Mutations in a minibinder against a GH25 family lysozyme

The target, a GH25 family lysozyme from Megasphaera vaginalis, or possibly one domain of it: GAIDAGIKVGVYHFFGATNPGDARLEAEQFISLYKSLVTEGITDDVGIWLDVEGEPGQVLTGVDMQTLTDSVSAFIVKCNEAGINIGIYANYDWLENHIDVSQLADYVCFWLSELDDKPCWKYEHPEKNVSLWQYSFSGNVGGIDVDLDVMF

The starting binder, 70 residues long: MSDEELRERVEELRPEAEEIARRLQEEFERLGYGDYVINVSLTVVVERDDGMPKPVIIIRARRRRRRRRR

Predicted starting complex, target first:
């Protein structure tokens, strides 16, 4: 069965490309996935999100800022050419120090991960569209462990 | 929505969302995209304007972890 009305759905892709060429190929694969989701009747009520993150030893951690920015931009532009507007999910550090967000297209929205009492990055960048804020990984709702977010 | 109502809605929808993710995984494998794992996750969103918690289902596509070479 289909997901019932009243439940909002988001789509999330873990970014793994370390250069723009690989990013465009990865985007082609994501676009194919997204078209399959649409065929299955899945909506993207809370948006479509490119997850840009890295811990020590993970693939993106060693990519310099300009190369990462070019790669993220290449993915986003490829999606846009296919009619898919994808935003960026990332934490404060990555948005400040790993991606040069000033080079990204104006239509890009942000899902901010900032585990704090307020979304400082949103206030520091009022020209950017922050539509979601993940403020906790440790929520408990009805005995289920969940992330906690605010939608603006 | 009370916490009990939220939990009930989440539990009602989880099996259907997981089945959709499973079918998409099978389709991706058939098309030669088996490098991806498709998962369902849950998050709770509080809309600023009304403050009501809402469940959200996130369908995630992720490339498989690569083995270390050494």
């Amino acid at each position: 069965g289909a997901i019932d009305a009243g439940i909002k759905v988001g789509v999330y892709h873990f970014f793994g490309a370390t250069n723009p060429g690989d990013a465009r190929l990865e985007a082609e694969q994501f676009i194919s996935l997204y078209k399959s989701l649409v065929t299955e009747g899945i909506t993207d009520d809370v948006g479509i999100w490119l997850d840009v993150e890295g811990e020590p030893g993970q693939v993106l951690t060693g990519v310099d800022m300009q190369t990462l920015t070019d790669s993220v931009s290449a993915f986003i532009v490829k999606c846009n050419e296919a009619g898919i507007n994808i935003g960026i999910y990332a934490n404060y550090d990555w948005l400040e120090n790993h991606i040069d967000v000033s080079q990204l297209a104006d239509y890009v929205c942000f899902w901010l991960s900032e585990l704090d009492d307020k979304p400082c990055w949103k206030y520091e960048h009022p020209e950017k569209n922050v539509s979601l804020w993940q403020y906790s990984f440790s929520g408990n709702v009805g005995g289920i462990d969940v992330d906690l977010d605010v939608m603006f | 929505m009370s916490d009990e109502e939220l939990r009930e809605r989440v539990e009602e929808l989880r099996p259907e969302a997981e089945e959709i993710a499973r079918r998409l995984q099978e389709e991706f494998e058939r098309l030669g995209y088996g490098d991806y794992v498709i998962n369902v996750s849950l998050t709770v969103v509080v809309e600023r304007d009304d403050g009501m918690p809402k469940p959200v289902i996130i369908i995630r596509a992720r490339r498989r972890r690569r083995r270390r070479r050494r």

The site on the target includes strands around Val9 to Phe14 and Val146 to Met151, a helix from Glu26 to Glu40, and nearby residues such as Ile7, Lys8 and Val141. All structures and binding effects here are computed, not measured, and may be mistaken.

Each mutant is made from and compared with the reference, meaning the best design so far, and mutations always name binder residues. The first reference is the starting binder, which has no reliable placement on the target, so its residues cannot be assigned contacts.

1. What follows from p.Leu24Ser + p.Val44Tyr + p.Val45Tyr? Leu24 lies in the binder's helix and the valines in its first strand, all without known partners. The mutant is computed to be unfavorable and finds no dependable pose. Losing a hydrophobic helix residue or crowding the strand with rings could be responsible, but the effects cannot be separated.

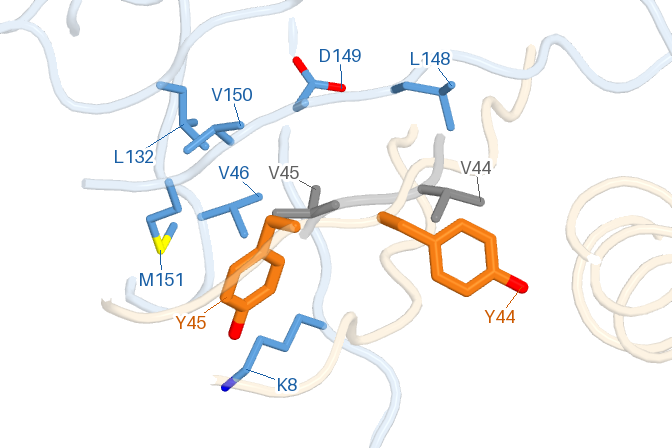
The p.Val44Tyr + p.Val45Tyr mutations near target Leu132, Leu148 and Met151, with old side chains gray, new ones orange and target residues blue. Dashes in these pictures mark polar contacts in a single prediction; the description keeps to bonds found in a majority of the models.

2. How does p.Val56Glu + p.Ile58Asn + p.Ile59Met fare? These hydrophobic residues of the second strand have no assigned contacts. The combination is computed to be unfavorable, and its placement stays uncertain. All three replacements give up beta-branched side chains, which suit strands, and two are polar, so the strand may be less stable.

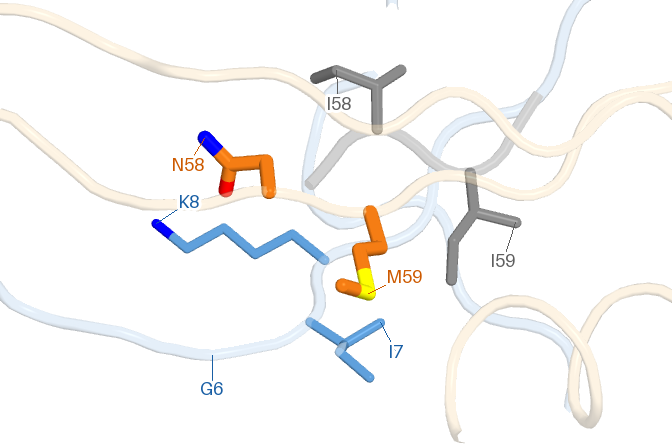
The p.Ile58Asn + p.Ile59Met mutations near target Gly6, Ile7 and Lys8, with the old binder superposed on the new pose.

3. What does p.Leu24Met do alone? The helical leucine has no established target partner. The computed result is essentially unchanged, with no trustworthy pose. Methionine preserves hydrophobic character, which may be why it is tolerated.

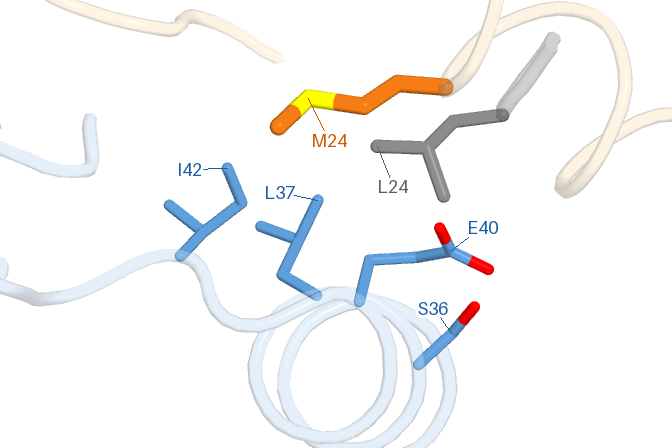
The p.Leu24Met mutation near target Ser36, Leu37, Glu40 and Ile42.

4. What is the effect of p.Tyr33Met + p.Thr43Ser? Tyr33 sits in a loop and Thr43 in the first strand, neither with defined contacts. The pair is computed to be neutral. The binder remains unplaced, so little can be learned about either side chain.

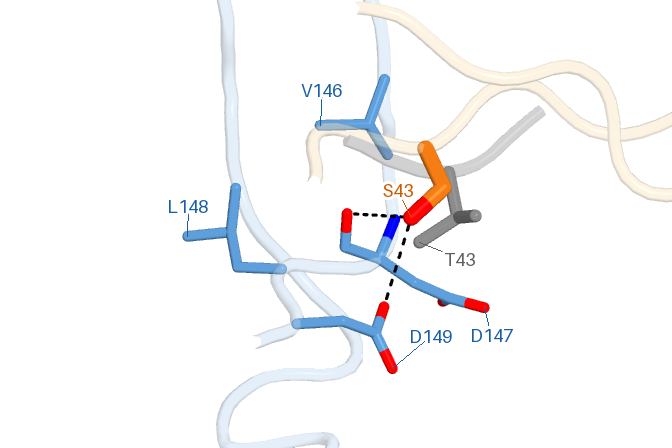
The p.Thr43Ser mutation beside target Val146 to Asp149.

5. Where does p.Ile38Val + p.Val46Ile + p.Arg48Ala lead? The first two positions are in the first strand and Arg48 is in the following loop, with partners unknown. No real difference is computed. Conservative strand swaps and the removal of a positive charge leave the pose unresolved.

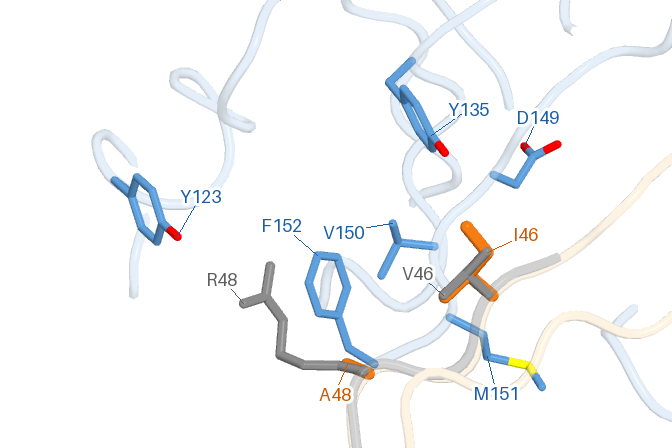
The p.Val46Ile + p.Arg48Ala mutations near target Tyr135 and Asp149 to Phe152.

6. What about p.Leu6Glu + p.Arg7Met? Both residues lie early in the helix and have no assignable contacts. This mutant is computed to be unfavorable, again without a settled pose. Putting a charge in place of leucine might disturb the binder's own packing, though no contacts support an explanation.

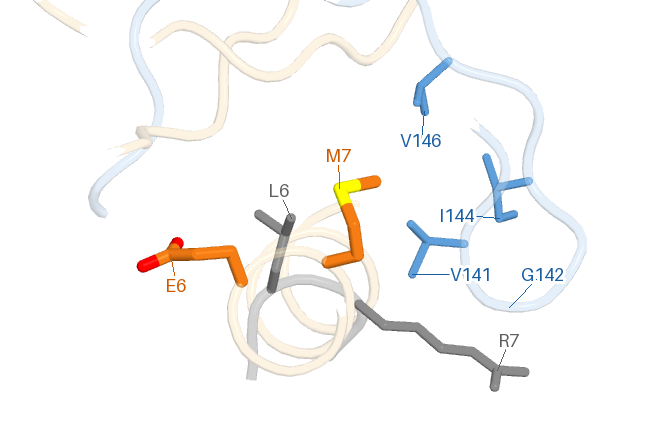
The p.Leu6Glu + p.Arg7Met mutations near target Val141, Gly142, Ile144 and Val146.

7. What comes of p.Val56Tyr? This second-strand valine has no known target neighbor. The mutation is computed to be neutral, and the larger aromatic side chain does not establish a pose.

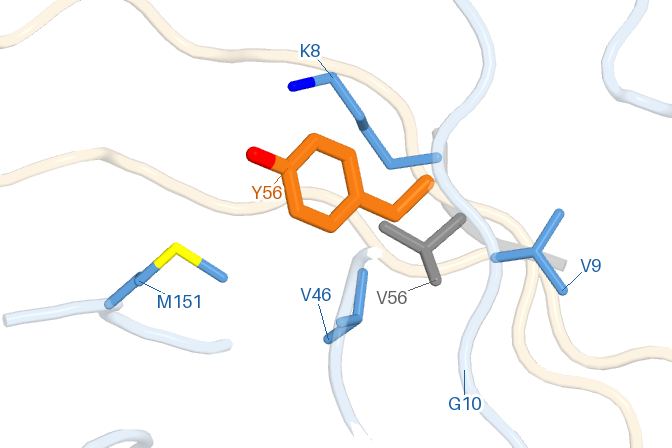
The p.Val56Tyr mutation near target Lys8, Val9, Val46 and Met151.

8. How does p.Ile20Leu compare? Ile20 is a helix residue with no defined contact. The computed outcome is about the same. Exchanging one hydrophobic isomer for another changes little chemically, and the placement is still in doubt.

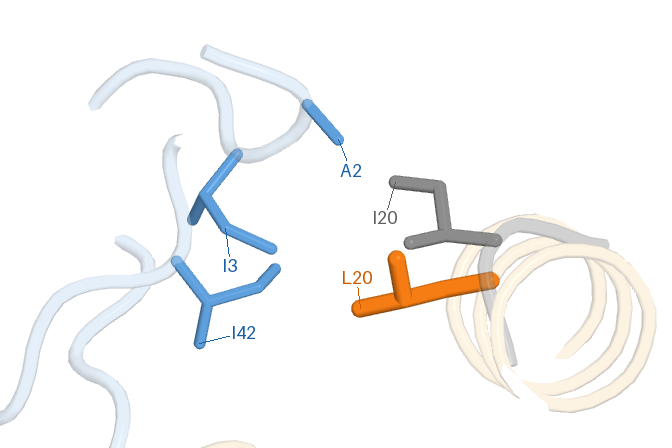
The p.Ile20Leu mutation near target Ala2, Ile3 and Ile42, with the old binder superposed on the new pose.

9. What happens with p.Arg14Phe + p.Glu47Val? Both residues are charged, one in the helix and one in the first strand, and neither has known partners. The mutant is computed to be strongly favorable and becomes the reference. The binder now has a defined pose, with its Phe14 against target Val141 and Val146 and its Val47 against target Met151. Nonpolar side chains probably suit these hydrophobic patches better than charges do, although neither mutation is tested alone.

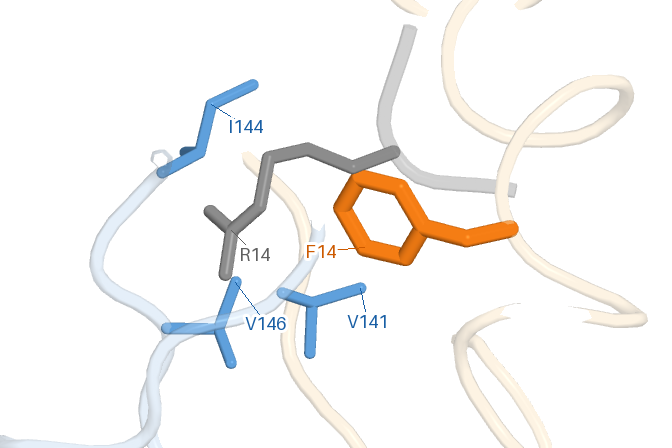
The p.Arg14Phe mutation near target Val141, Ile144 and Val146, with the old binder superposed on the new pose.

10. What results from p.Ala17Phe + p.Glu18Asp + p.Ile38Leu? In the helix, Ala17 and Glu18 graze target Ile7 and Ile144, respectively, while Ile38 in the first strand brushes target Leu33. The set is computed to be strongly unfavorable, and the defined pose is lost. Phenylalanine may not fit where alanine did, and aspartate and leucine suit a helix and a strand, respectively, less well than the originals. Any of these could contribute.

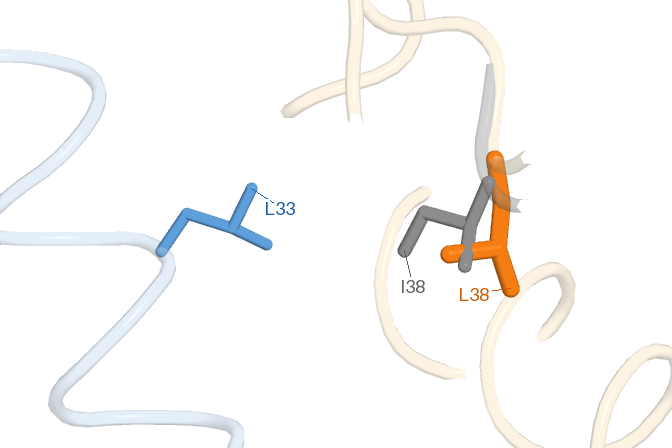
The p.Ile38Leu mutation beside target Leu33.

11. How does the binder respond to p.Thr43Ala + p.Ile57Val + p.Arg65Asp? Thr43 hydrogen-bonds to target Asp149 and the backbone of Asp147. Ile57 rests on target Ile7 and pairs through its backbone with Lys8 and Gly10, while Arg65, in the tail, has no lasting contact. The result is computed to be unfavorable. Ala43 still touches Asp147 but loses the hydrogen bonds, Val57 keeps its pairing but misses Ile7, and Asp65 stays free. Binder Arg68 gains contact with target Phe14, but binder Arg7, Ile58 and Ile59 lose contacts with target Asn140, Trp111 and Val9, respectively. Thinner packing along the second strand is one plausible cause.

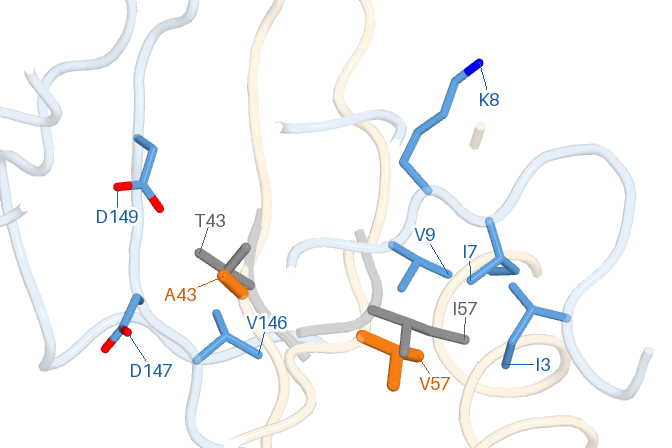
The p.Thr43Ala + p.Ile57Val mutations near target Ile7, Lys8, Asp147 and Asp149.

12. What does p.Val44Trp + p.Ile57Val + p.Ile59Phe bring? Val44 lies against target Leu148 and pairs with the backbone of Asp147 and Asp149. Ile57 meets target Ile7, and Ile59 meets Val9 and Ile42, both within the paired second strand. This mutant is computed to be strongly unfavorable. Those contacts survive, Trp44 adds target Val141 and Val146, and Phe59 adds Leu37. However, the pose shifts and binder Phe14 loses Val141 and Val146, despite new contacts elsewhere. The tryptophan may displace it from that patch, a reminder that extra contacts need not mean a better fit.

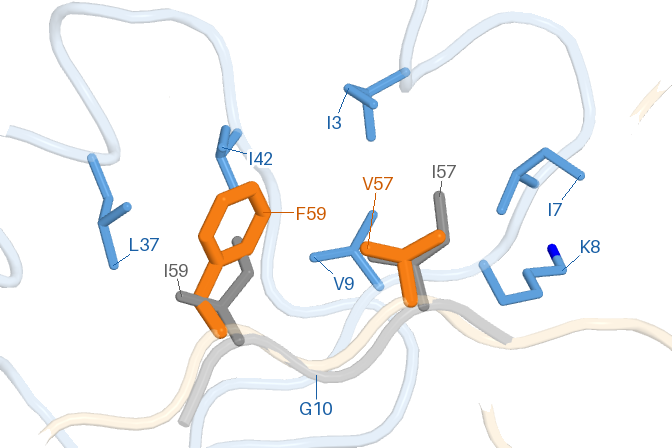
The p.Ile57Val + p.Ile59Phe mutations near target Ile7, Val9, Leu37 and Ile42.

13. What is the outcome of p.Val47Asn + p.Lys54Glu + p.Arg66Gln? Val47 leans on target Met151, whereas Lys54 in the second strand and Arg66 in the tail have no persistent partners. Computed to be favorable, this mutant becomes the reference. Glu54 forms a salt bridge with target Lys8, Asn47 only grazes Met151, and Gln66 remains free. Reversing the charge near Lys8 is the likeliest benefit, though it is not isolated. Close hydrophobic contact at position 47 appears dispensable.

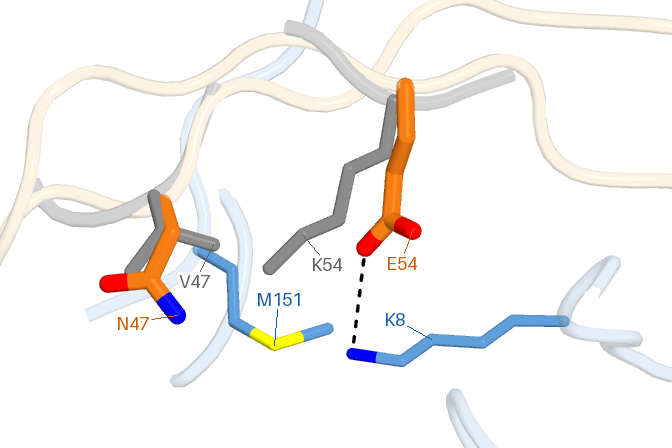
The p.Val47Asn + p.Lys54Glu mutations beside target Met151 and Lys8.

14. What does p.Pro55Met change? Pro55, in the second strand, makes only glancing contact with target Ile7 and Lys8. The mutation is computed to be favorable and is carried into the reference. Met55 merely brushes Ile7, so contacts do not explain the gain. Proline lacks a backbone NH and restricts backbone shape, and replacing it may allow a more regular strand.

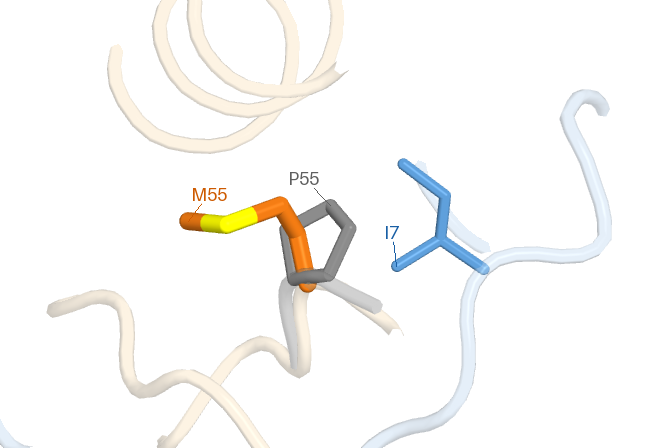
The p.Pro55Met mutation beside target Ile7.

15. How does p.Tyr36Trp perform? In the first strand, Tyr36 nestles against target His13, Gln29 and Leu33 and hydrogen-bonds to the backbone of Phe30. The swap is computed to be neutral. Trp36 keeps the packing and extends it to Phe30, but the hydrogen bond disappears, as does binder Tyr33's contact with target Ser36. Gains and losses seem to balance.

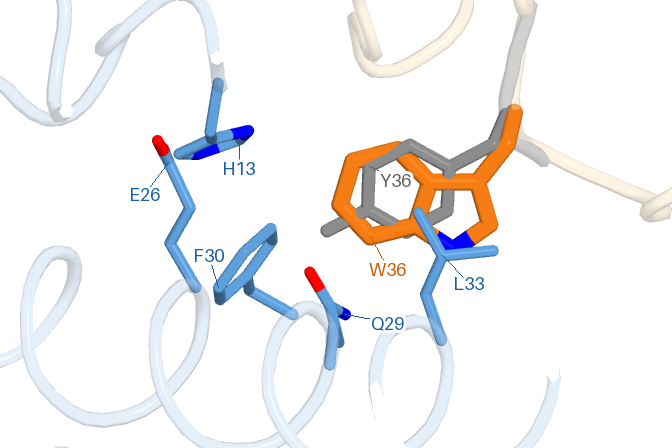
The p.Tyr36Trp mutation among target His13, Gln29, Phe30 and Leu33.

16. What follows from p.Val46Thr + p.Arg48Ala? Binder Val46 makes backbone hydrogen bonds with target Asp149 and Met151, and Arg48 bonds likewise with Met151 while touching Phe152. The computed standing hardly moves. Thr46 and Ala48 keep all these contacts, and binder Leu24 gains one with target Ala2. This stretch probably depends more on its backbone than on its side chains.

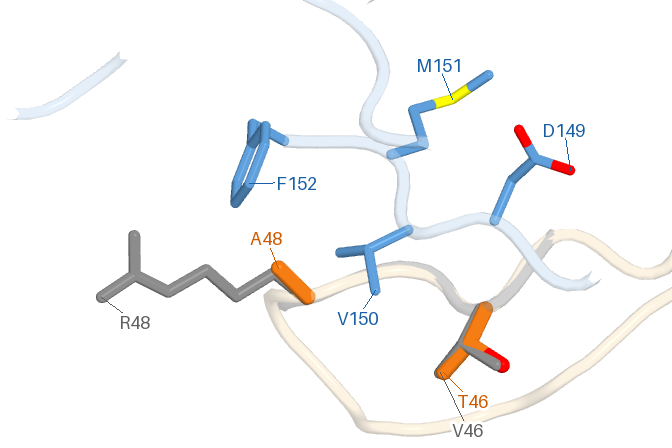
The p.Val46Thr + p.Arg48Ala mutations along target Asp149 to Phe152.

17. What happens with p.Tyr36Trp + p.Thr43Ala + p.Val45Ile? Tyr36 sits by target His13 and the Gln29 to Leu33 stretch, Thr43 hydrogen-bonds to Asp147 and Asp149, and Val45 contacts Met151. Together the mutations are computed to be neutral. Trp36 again trades a hydrogen bond for packing, Ala43 only skims the aspartates, and Ile45 additionally reaches target Val46 and Leu132. Binder Tyr33, Val56 and Ile58 each lose some contact. Either the added packing offsets the losses or Thr43's hydrogen bonds matter little, so p.Thr43Ala cannot simply be blamed for mutant 11.

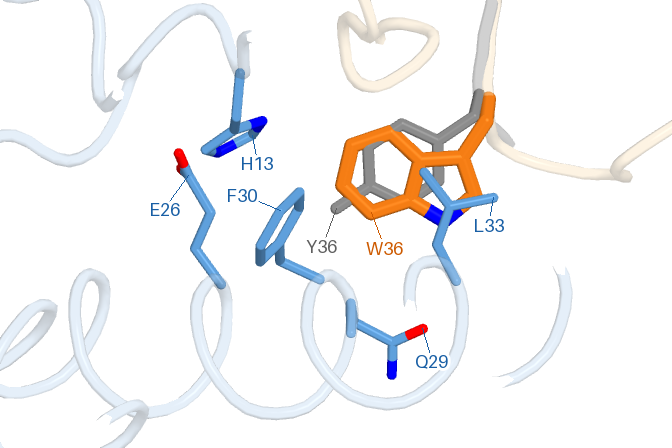
The p.Tyr36Trp mutation among target His13, Glu26, Gln29, Phe30 and Leu33.

18. How does p.Val46Thr + p.Ile59Leu fare? Binder Val46 pairs with the backbone of target Asp149 and Met151, while Ile59 pairs with Gly10 and Tyr12 and lies against Val9 and Ile42. No appreciable change is computed. These contacts persist, Leu59 adds target Val11, and binder Ile20 loses target Ile7. Similar side-chain size probably explains the tolerance.

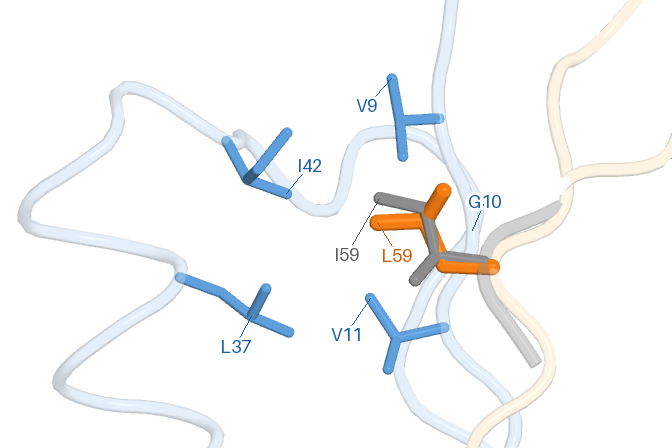
The p.Ile59Leu mutation near target Val9, Val11, Leu37 and Ile42.

The best design is mutant 14, which differs from the start by p.Arg14Phe + p.Glu47Asn + p.Lys54Glu + p.Pro55Met + p.Arg66Gln. It is computed to be far more favorable than the starting binder, with a confidently predicted interface.

Its sequence: MSDEELRERVEELFPEAEEIARRLQEEFERLGYGDYVINVSLTVVVNRDDGMPEMVIIIRARRRRQRRRR

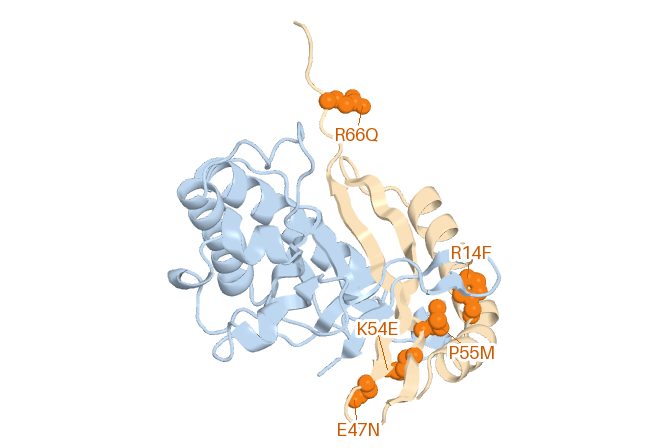
The whole final complex, with the target pale blue, the binder pale orange and side chains that differ from the start as orange spheres.

The predictions favor a binder that pairs with two target strands. Binder positions 44, 46 and 48 make backbone hydrogen bonds along target Asp147 to Met151, and positions 57, 59 and 61 do so along Lys8 to Phe14. Medium-sized aliphatic side chains suit positions 44, 45 and 56 to 59, whereas position 46 accepts threonine and position 48 alanine.

Around these strands, the favored design has a hydrophobic residue at binder position 14, where phenylalanine ends up against target Ile144, and an aromatic ring at 36, beside target His13 and Leu33. It has an acidic residue at 54 facing target Lys8, and methionine in place of proline at 55. Binder Phe28 covers target Leu37 and Ile42, and binder Arg60 forms a salt bridge with target Asp147, though neither is tested by mutation.

The predictions argue against large rings at binder positions 17, 44 and 59, polar replacements at 56 and 58, and shortening Ile57. These cautions are tentative, because each comes from mutants carrying several changes at once.